# Side-chain preferences of a nanobody against a TipAS domain-containing protein

The target is a TipAS antibiotic-recognition domain-containing protein from Rhodospirillales, and the sequence used may be a single domain of it. The site is largely helical, with contributions from strands and loops, and mixes charged and nonpolar side chains.

Target sequence: MSRPDDLSAGGRGGLNRPARDTGRHRVRCGDFADEGDPEEEWQVEGFASAEAAQEYARRFVRAQVEDLRREAASPAELAEMYDRWGEYAETPGFDLAAWVTHCIANPAARKQDTDYAALEP

The binder is a nanobody (VHH) of 117 residues, with this starting sequence: QLQLVESGGGLVQAGGSMRLSCAASGSIGYRRTGWHRQAPGKQRELVAAIIFELPYYDDSVKGRFTISRDNTKNTVYLQMNSLKVEDTAVYYCARRDMNNSGGYDYWGQGTQVTVSS

Structure prediction before any mutation:
């Protein structure tokens, strides 16, 4: 036990705290079919930086769009399907709407573009 | 419960412009929001919709109307240019309910657009 210190593990003014705590950056994921039910959301934690969390979110969403693309007849239908059944990701600094729009217009060209599992902490 | 309120309608001369607003009482997010219109004696028809940042337009309004969204104001807009008498209608905004996989569950009360020749 340390502190007036006590939070989870981590920081206080004037104490010998760890440097930047791993796990302070996270991605909140869910499914639009279940949007609004916090029991149906999950967290991926432990990213060392906001940028790492954002890249995870980009690949996560892109993988969902590519999975749905296999059954979509057009970009408009793909947008409707993602809006209805897609899995989303949220983290500070990540613009989901812009990214989904980009992904719909630009099919993934590289394996790493959808490989979010490689980025899990 | 989400409430949608349209505004901006009125009387305008053919060839003129008008901007409709659909203000929501809560976050509308990126979810599908659309504008529909109903002229007297006709069925309500989809005019434009926006999903994330992707717009859709009925062929009768392409090139003249622009739909946009400002999530900081929870508002969707319909900019209508080069208005024609046949654009005269009550305009409704509508949004898909999060818990409904079907059509629209939230509708505004409508705003009248009248285009005179």
């Amino acid at each position: 036990m340390s502190r007036p210190d006590d939070l989870s593990a981590g920081g206080r003014g004037g104490l010998n705290r760890p440097a930047r705590d791993t796990g302070r950056h996270r991605v909140r994921c869910g499914d639009f079919a279940d949007e609004g039910d916090p029991e149906e959301e999950w967290q991926v934690e432990g990213f060392a930086s906001a940028e790492a969390a954002q890249e995870y979110a980009r690949r996560f969403v892109r993988a969902q769009v590519e999975d749905l693309r296999r059954e979509a007849a057009s970009p408009a239908e793909l947008a409707e399907m993602y809006d209805r059944w897609g899995e989303y990701a949220e983290t500070p600094g990540f613009d989901l709407a812009a990214w989904v729009t980009h992904c719909i217009a630009n099919p993934a060209a590289r394996k790493q573009d959808t490989d979010y599992a490689a980025l899990e902490p | 419960q989400l409430q949608l309120v349209e505004s901006g309608g009125g009387l305008v001369q053919a060839g003129g412009s008008m901007r409709l607003s659909c203000a929501a009482s809560g976050s509308i997010g990126y979810r599908r929001t659309g504008w529909h219109r109903q002229a007297p004696g006709k069925q309500r028809e989809l005019v434009a919709a926006i999903i994330f940042e992707l717009p859709y337009y009925d062929d009768s309004v392409k090139g003249r109307f622009t739909i946009s969204r400002d999530n900081t104001k929870n508002t969707v807009y319909l900019q209508m240019n080069s208005l024609k008498v046949e654009d005269t209608a009550v305009y409704y905004c509508a949004r898909r309910d999060m818990n409904n996989s079907g059509g629209y569950d939230y509708w505004g009360q409508g705003t009248q657009v009248t285009v005179s020749s």

Residues are numbered sequentially along each chain, not by an antibody scheme. Every structure here is computed, and every outcome is inferred from those structures without any measurement. Each step mutates the incumbent, the best design so far, and is compared with it. Mutated positions always belong to the binder.

## CDR1 and CDR2 along the target helices

Step 1 combines F to Y at position 52 with E to W at position 53, both in CDR2. F52 nestles among target F32, Y82, D83, A97 and V100. E53 lies against target A97, A98 and T101, near the like-charged D95, and hydrogen-bonds to T101 through its backbone. In silico, affinity declines relative to the incumbent. The variant has no reliable placement on the target. Both side chains grow, so crowding is plausible, but their effects cannot be separated.

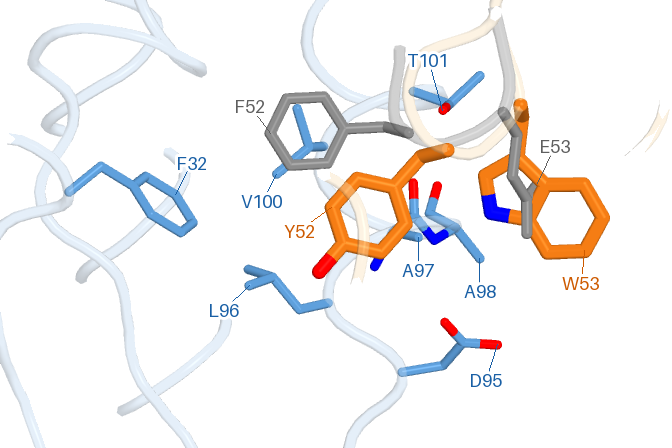
F to Y at position 52 and E to W at position 53, overlaid on the earlier pose near target F32, A97 and T101, with old side chains gray, new ones orange and target residues blue. Only one of the repeated predictions is pictured each time, with dashes for its possible hydrogen bonds; the text follows the consensus of the predictions, so the two can differ.

Step 2 pairs Y to F at position 30, in CDR1, with F to L at position 52. Y30 rests on target L96 and A97, beside the patch that holds binder F52. This binder is predicted to bind more weakly than the incumbent. Its bound arrangement is uncertain. Leucine may fill the patch less well than a ring, although the lost hydroxyl at position 30 could also matter.

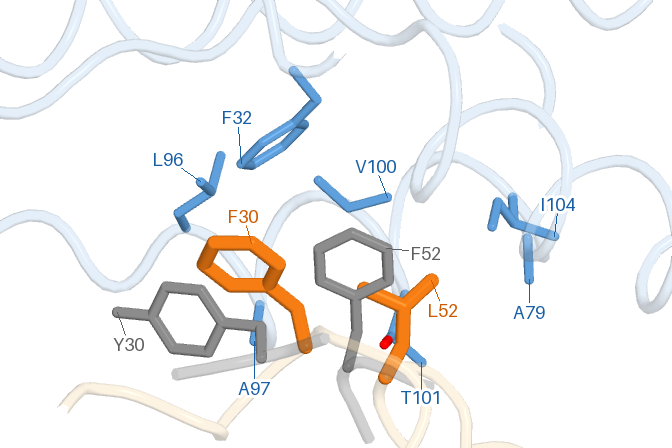
Y to F at position 30 and F to L at position 52, with target F32, L96, A97 and V100.

Step 3 makes E to F at position 53 alone, replacing the glutamate that lies along target A97, A98 and T101. The computed effect on binding is unfavorable, and no dependable complex emerges. Removing a negative charge near target D95 apparently does not make up for putting a bulky ring there.

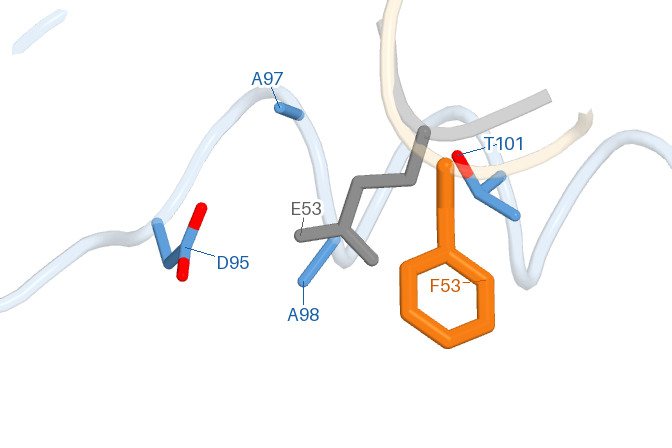
E to F at position 53, overlaid on the earlier pose beside target D95, A97, A98 and T101.

Step 4 joins Y to N at position 30 with I to A at position 51. Y30 touches target L96 and A97, while I51, in CDR2, covers target A79, E80 and D83. The modelled binder underperforms the incumbent and cannot be placed with confidence. Alanine probably gives up nonpolar packing, but neither mutation is isolated.

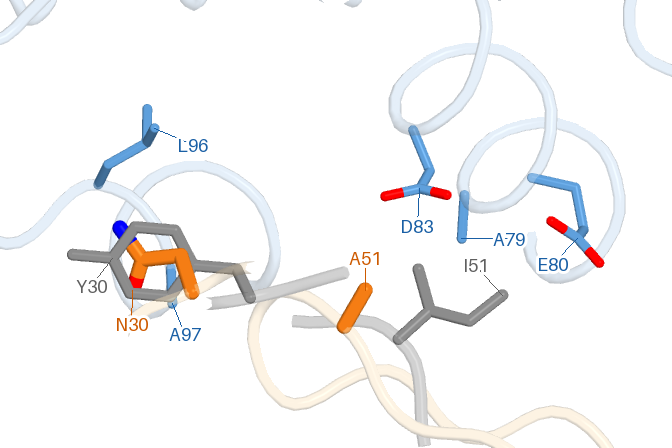
Y to N at position 30 and I to A at position 51, with target A79, E80, D83, L96 and A97.

Step 5 makes Y to G at position 30, removing the ring that leans on target L96 and A97. The mutation greatly improves predicted affinity and is carried forward. G30 only grazes target A97, but binder I28 now settles against target F32, E35 and Y88. Binder R96 loses its salt bridge to target D83, and binder M98 its packing on target E35. Glycine's small size or backbone freedom may let CDR1 seat in a way that outweighs these losses.

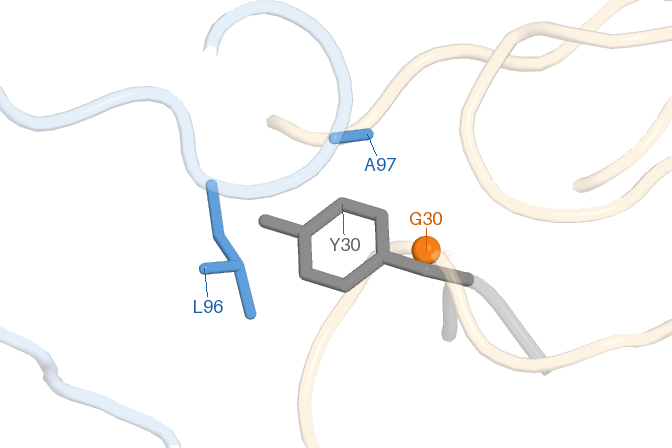
Y to G at position 30, with target L96 and A97.

Step 6 combines I to V at position 51 with L to I at position 54. I51 contacts target A79, E80 and D83, and L54 sits on target T101. The pair is a predicted setback. V51 no longer reaches target E80, and I54 trades target T101 for I104, although binder R96 regains its bridge to target D83. Side-chain shape seems to matter in CDR2 even when nonpolar character is kept.

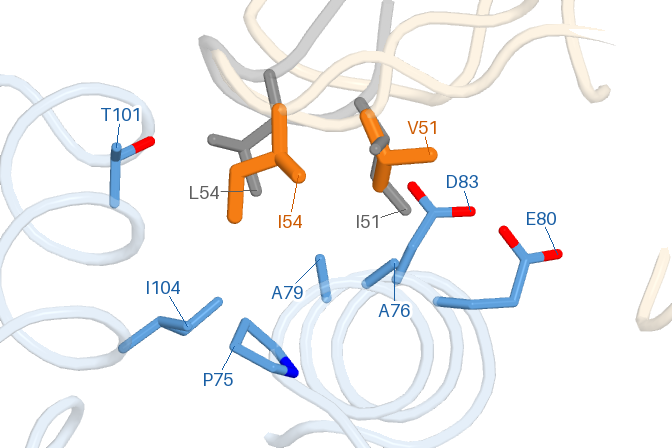
I to V at position 51 and L to I at position 54, with target A79, E80, D83, T101 and I104.

Step 7 makes R to K at position 31, in CDR1. R31 lies against target F32, forms salt bridges with target E35 and D83, and hydrogen-bonds to the D83 backbone. Computed affinity falls below the incumbent's. K31 keeps the contacts with target F32 and D83 but loses the bridge to E35, while binder R96 and M98 recover their earlier contacts. Arginine's longer, forked side chain probably spans the two acids as lysine cannot.

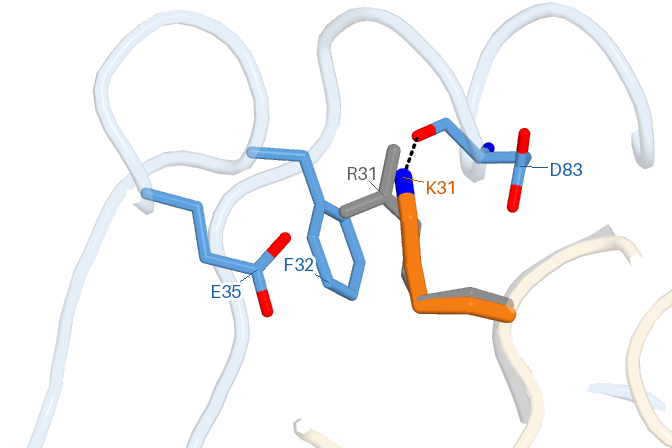
R to K at position 31, with target F32, E35 and D83.

Step 8 makes I to K at position 51, where isoleucine lies over target A79, E80 and D83. This binder is expected to bind far more weakly than the incumbent. No trustworthy placement is found. Despite the neighboring acids, the position appears to need close nonpolar packing, and burying a charge there may be costly.

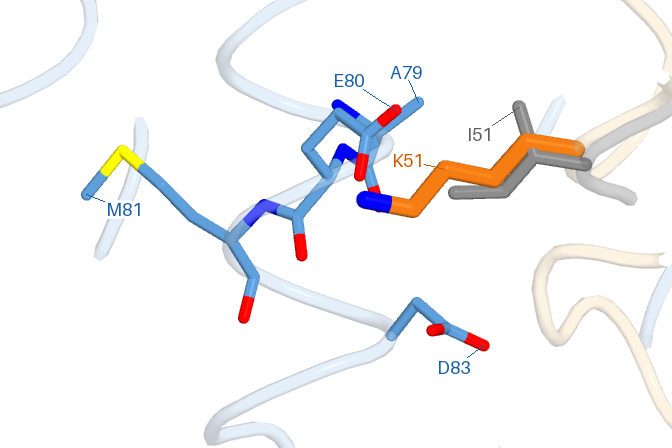
I to K at position 51, overlaid on the earlier pose near target A79, E80, M81 and D83.

Step 9 makes P to L at position 55, a CDR2 residue with no persistent target contact. The predicted effect on binding is unfavorable. Leucine makes no lasting contact either, so the contacts do not explain the result. Proline may help to hold the loop's shape.

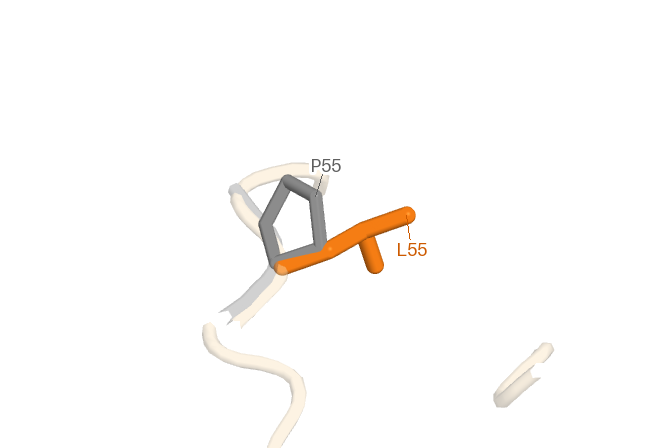
P to L at position 55, with no target residue near enough to be drawn.

## CDR3 and its neighbors around target E35 and D83

Step 10 makes M to G at position 98, in CDR3, where methionine only brushes target F32 and R84. The modelled binder outperforms the incumbent and replaces it. G98 lightly touches the target loop from F32 to E35, and binder R96 again forms its salt bridge with target D83. Dropping a little-used side chain may let CDR3 settle more comfortably.

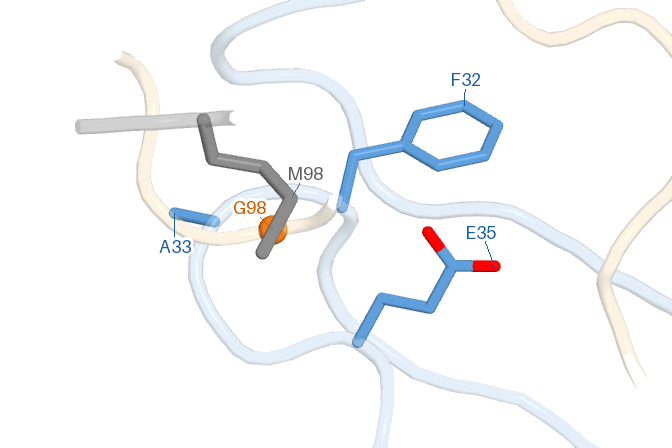
M to G at position 98, with the old binder overlaid on the new pose near target F32, A33 and E35.

Step 11 makes R to K at position 96. R96 forms salt bridges with target E80 and D83 and lies close to the like-charged target R84. In silico, affinity drops relative to the incumbent. K96 loses both bridges yet stays near target R84. As at position 31, arginine's reach and geometry seem to matter beyond its charge.

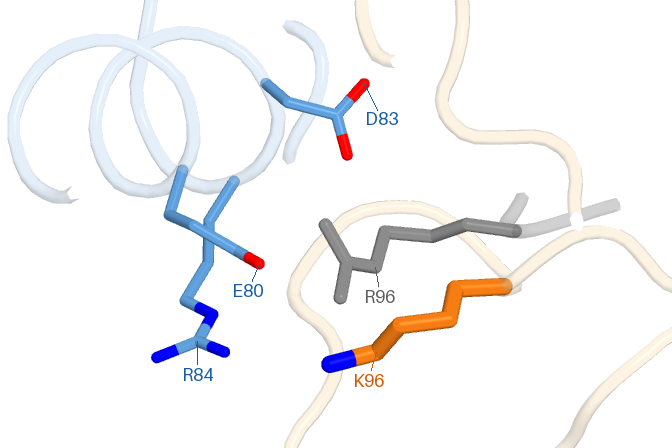
R to K at position 96, with target E80, D83 and R84.

Step 12 pairs R to L at position 32, in CDR1, with N to G at position 100, in CDR3. In the incumbent, R32 hydrogen-bonds through its backbone to target D83, and N100 skims target R84 and W85. This binder is predicted to bind more strongly, and both mutations are kept. L32 retains the backbone bond, G100 gains one to target R84, and binder R31 adds packing against target D83. Glycine may let the main chain approach more closely, but neither mutation can be credited alone.

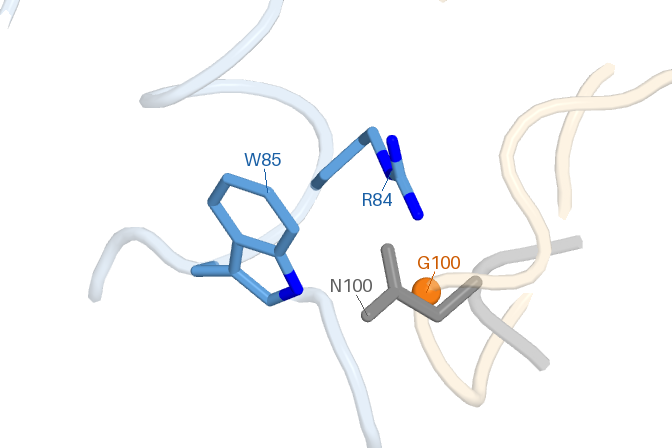
N to G at position 100, with target R84 and W85.

Step 13 combines R to K at position 31 with N to Y at position 99. R31 bridges target E35 and D83, while N99 shares a main-chain hydrogen bond with target A33. The computed effect on binding is strongly unfavorable. K31 again misses target E35, and Y99 rests on target A33 without the hydrogen bond. Binder F52 also loses target F32 and A79, and binder R95 loses its salt bridge to target E35. Together the mutations may loosen the hold on this whole target loop.

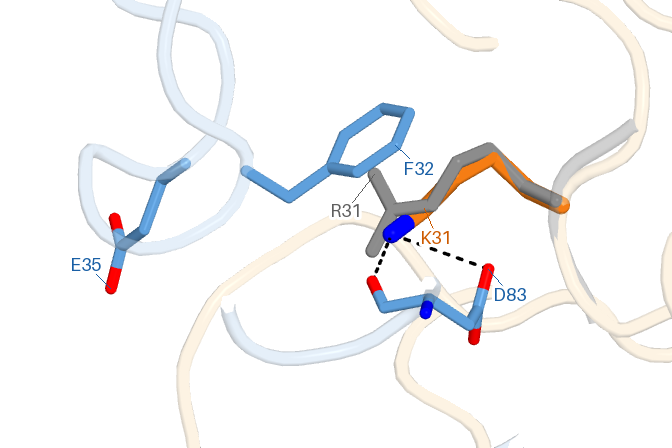
R to K at position 31, with target F32, E35 and D83.

## The nonpolar patch and the adjoining target loop

Step 14 makes F to H at position 52, whose ring is surrounded by target F32, A79, Y82, D83, A97 and V100. The modelled binder underperforms the incumbent by a wide margin and has no well-defined placement. Histidine is probably too polar for this mostly hydrophobic patch. A preference for phenylalanine also fits the tyrosine and leucine variants, though each carries a second mutation.

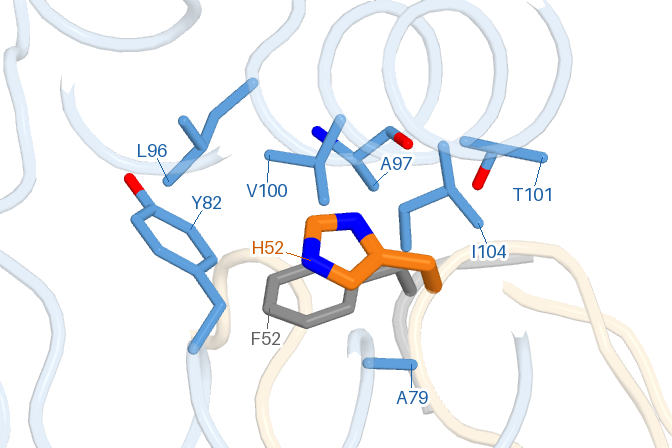
F to H at position 52, overlaid on the earlier pose among target A79, Y82, A97 and V100.

Step 15 makes N to F at position 99, where the binder's backbone bonds to that of target A33. The mutation weakens predicted affinity. Like tyrosine, F99 lies against target A33 without the bond, and binder F52 again loses target F32. An aromatic ring here seems to displace the main chain from its partner.

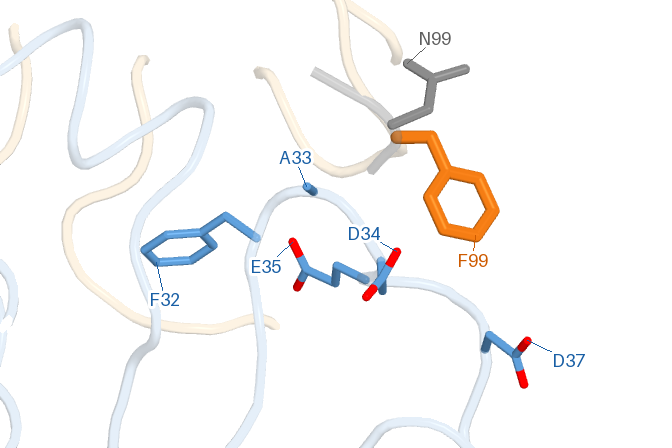
N to F at position 99, with target F32, A33, D34 and E35.

Step 16 makes G to Y at position 98, where glycine is in glancing contact with target F32, A33 and E35. The prediction is a setback. Y98 presses against target E35, with no contacts lost elsewhere to explain the decline. A large ring may restrict how CDR3 sits beside this loop.

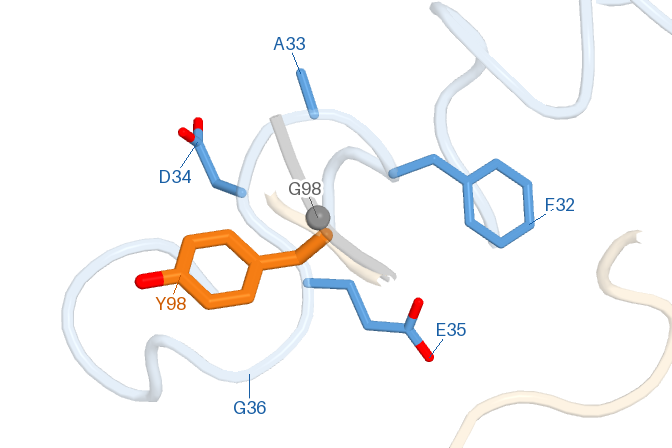
G to Y at position 98, with the target loop from F32 to G36.

## The margins of the interface

Step 17 makes S to K at position 27, in CDR1, where serine just reaches target E35. In silico, affinity declines relative to the incumbent. K27 forms a salt bridge with target E41, and binder I28 adds contact with target E90, but the lysine also approaches target R28. Repulsion there may outweigh the new ion pair.

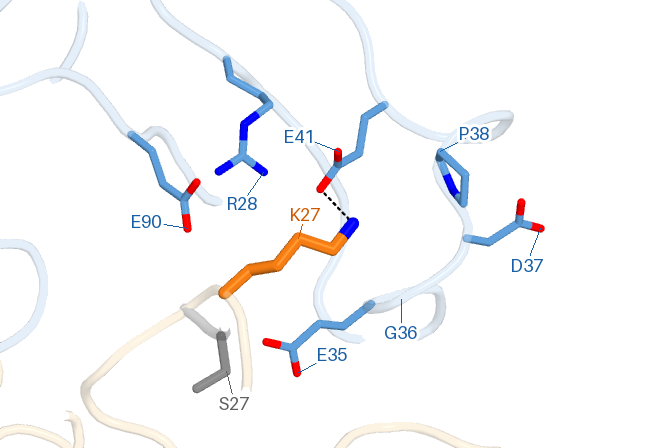
S to K at position 27, with target R28, E35, E41 and E90.

Step 18 joins G to I at position 98 with G to D at position 102, both in CDR3. G98 grazes target F32, A33 and E35, and G102 grazes target E80 and R84. This binder is expected to bind about as strongly as the incumbent, which is retained. I98 leans on target F32, D102 makes no stable contact, and binder R31 loses its packing on target D83. Position 98 can apparently accept some side chains, although the two mutations might offset each other.

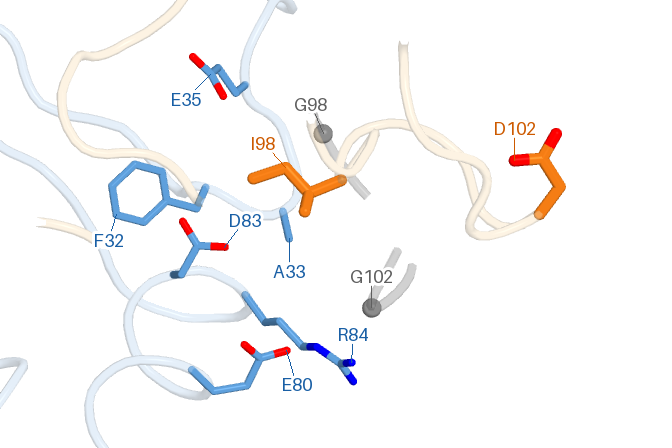
G to I at position 98 and G to D at position 102, with target F32, A33, E35, E80 and R84.

Step 19 makes L to R at position 54, where the CDR2 leucine rests on target T101. The predicted effect on binding is strongly unfavorable, and the complex is too uncertain to show new contacts. A long, charged side chain probably suits the uncharged surface around target T101 and I104 poorly.

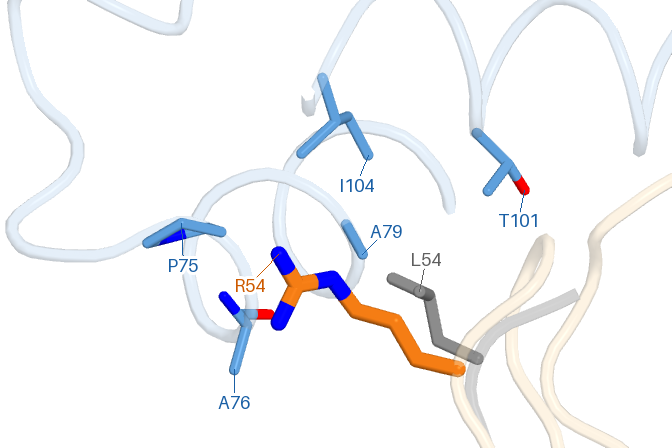
L to R at position 54, overlaid on the earlier pose near target A79, T101 and I104.

## The interface as a whole

The best design is that of step 12, which is predicted to bind far better than the start. It carries Y to G at position 30, R to L at position 32, M to G at position 98 and N to G at position 100.

Final sequence: QLQLVESGGGLVQAGGSMRLSCAASGSIGGRLTGWHRQAPGKQRELVAAIIFELPYYDDSVKGRFTISRDNTKNTVYLQMNSLKVEDTAVYYCARRDGNGSGGYDYWGQGTQVTVSS

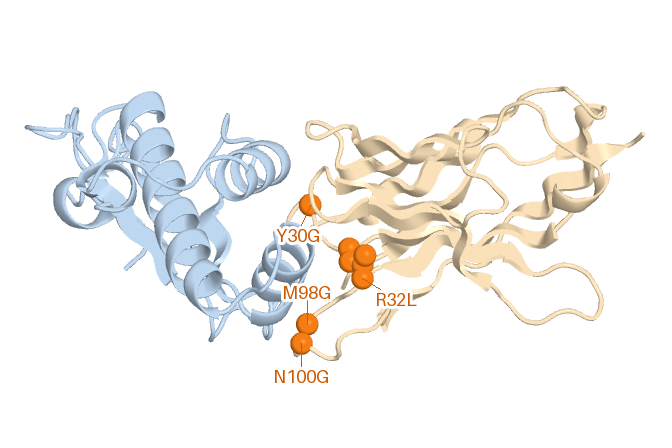
The final complex, with the target pale blue, the binder pale orange and the side chains that differ from the start as orange spheres.

The predictions favor a closely fitted CDR2 on the target helices: phenylalanine at position 52 in the hydrophobic patch, isoleucine at 51 against target A79 and D83, and leucine at 54 on target T101. At position 53, glutamate is preferred to an aromatic residue despite the nearby target D95. They also favor arginine over lysine at positions 31 and 96, the first linking target E35 and D83 and the second target E80 and D83.

Around these anchors, the predictions favor loops that can lie close to the target. Glycine at position 30 goes with packing by binder I28, and glycine at 98 is preferred to methionine or tyrosine. Binder L32, N99 and G100 make backbone hydrogen bonds to target D83, A33 and R84, respectively. The predictions disfavor positive charge at positions 27, 51 and 54, a polar ring at 52, aromatic residues at 99, and leucine in place of proline at 55.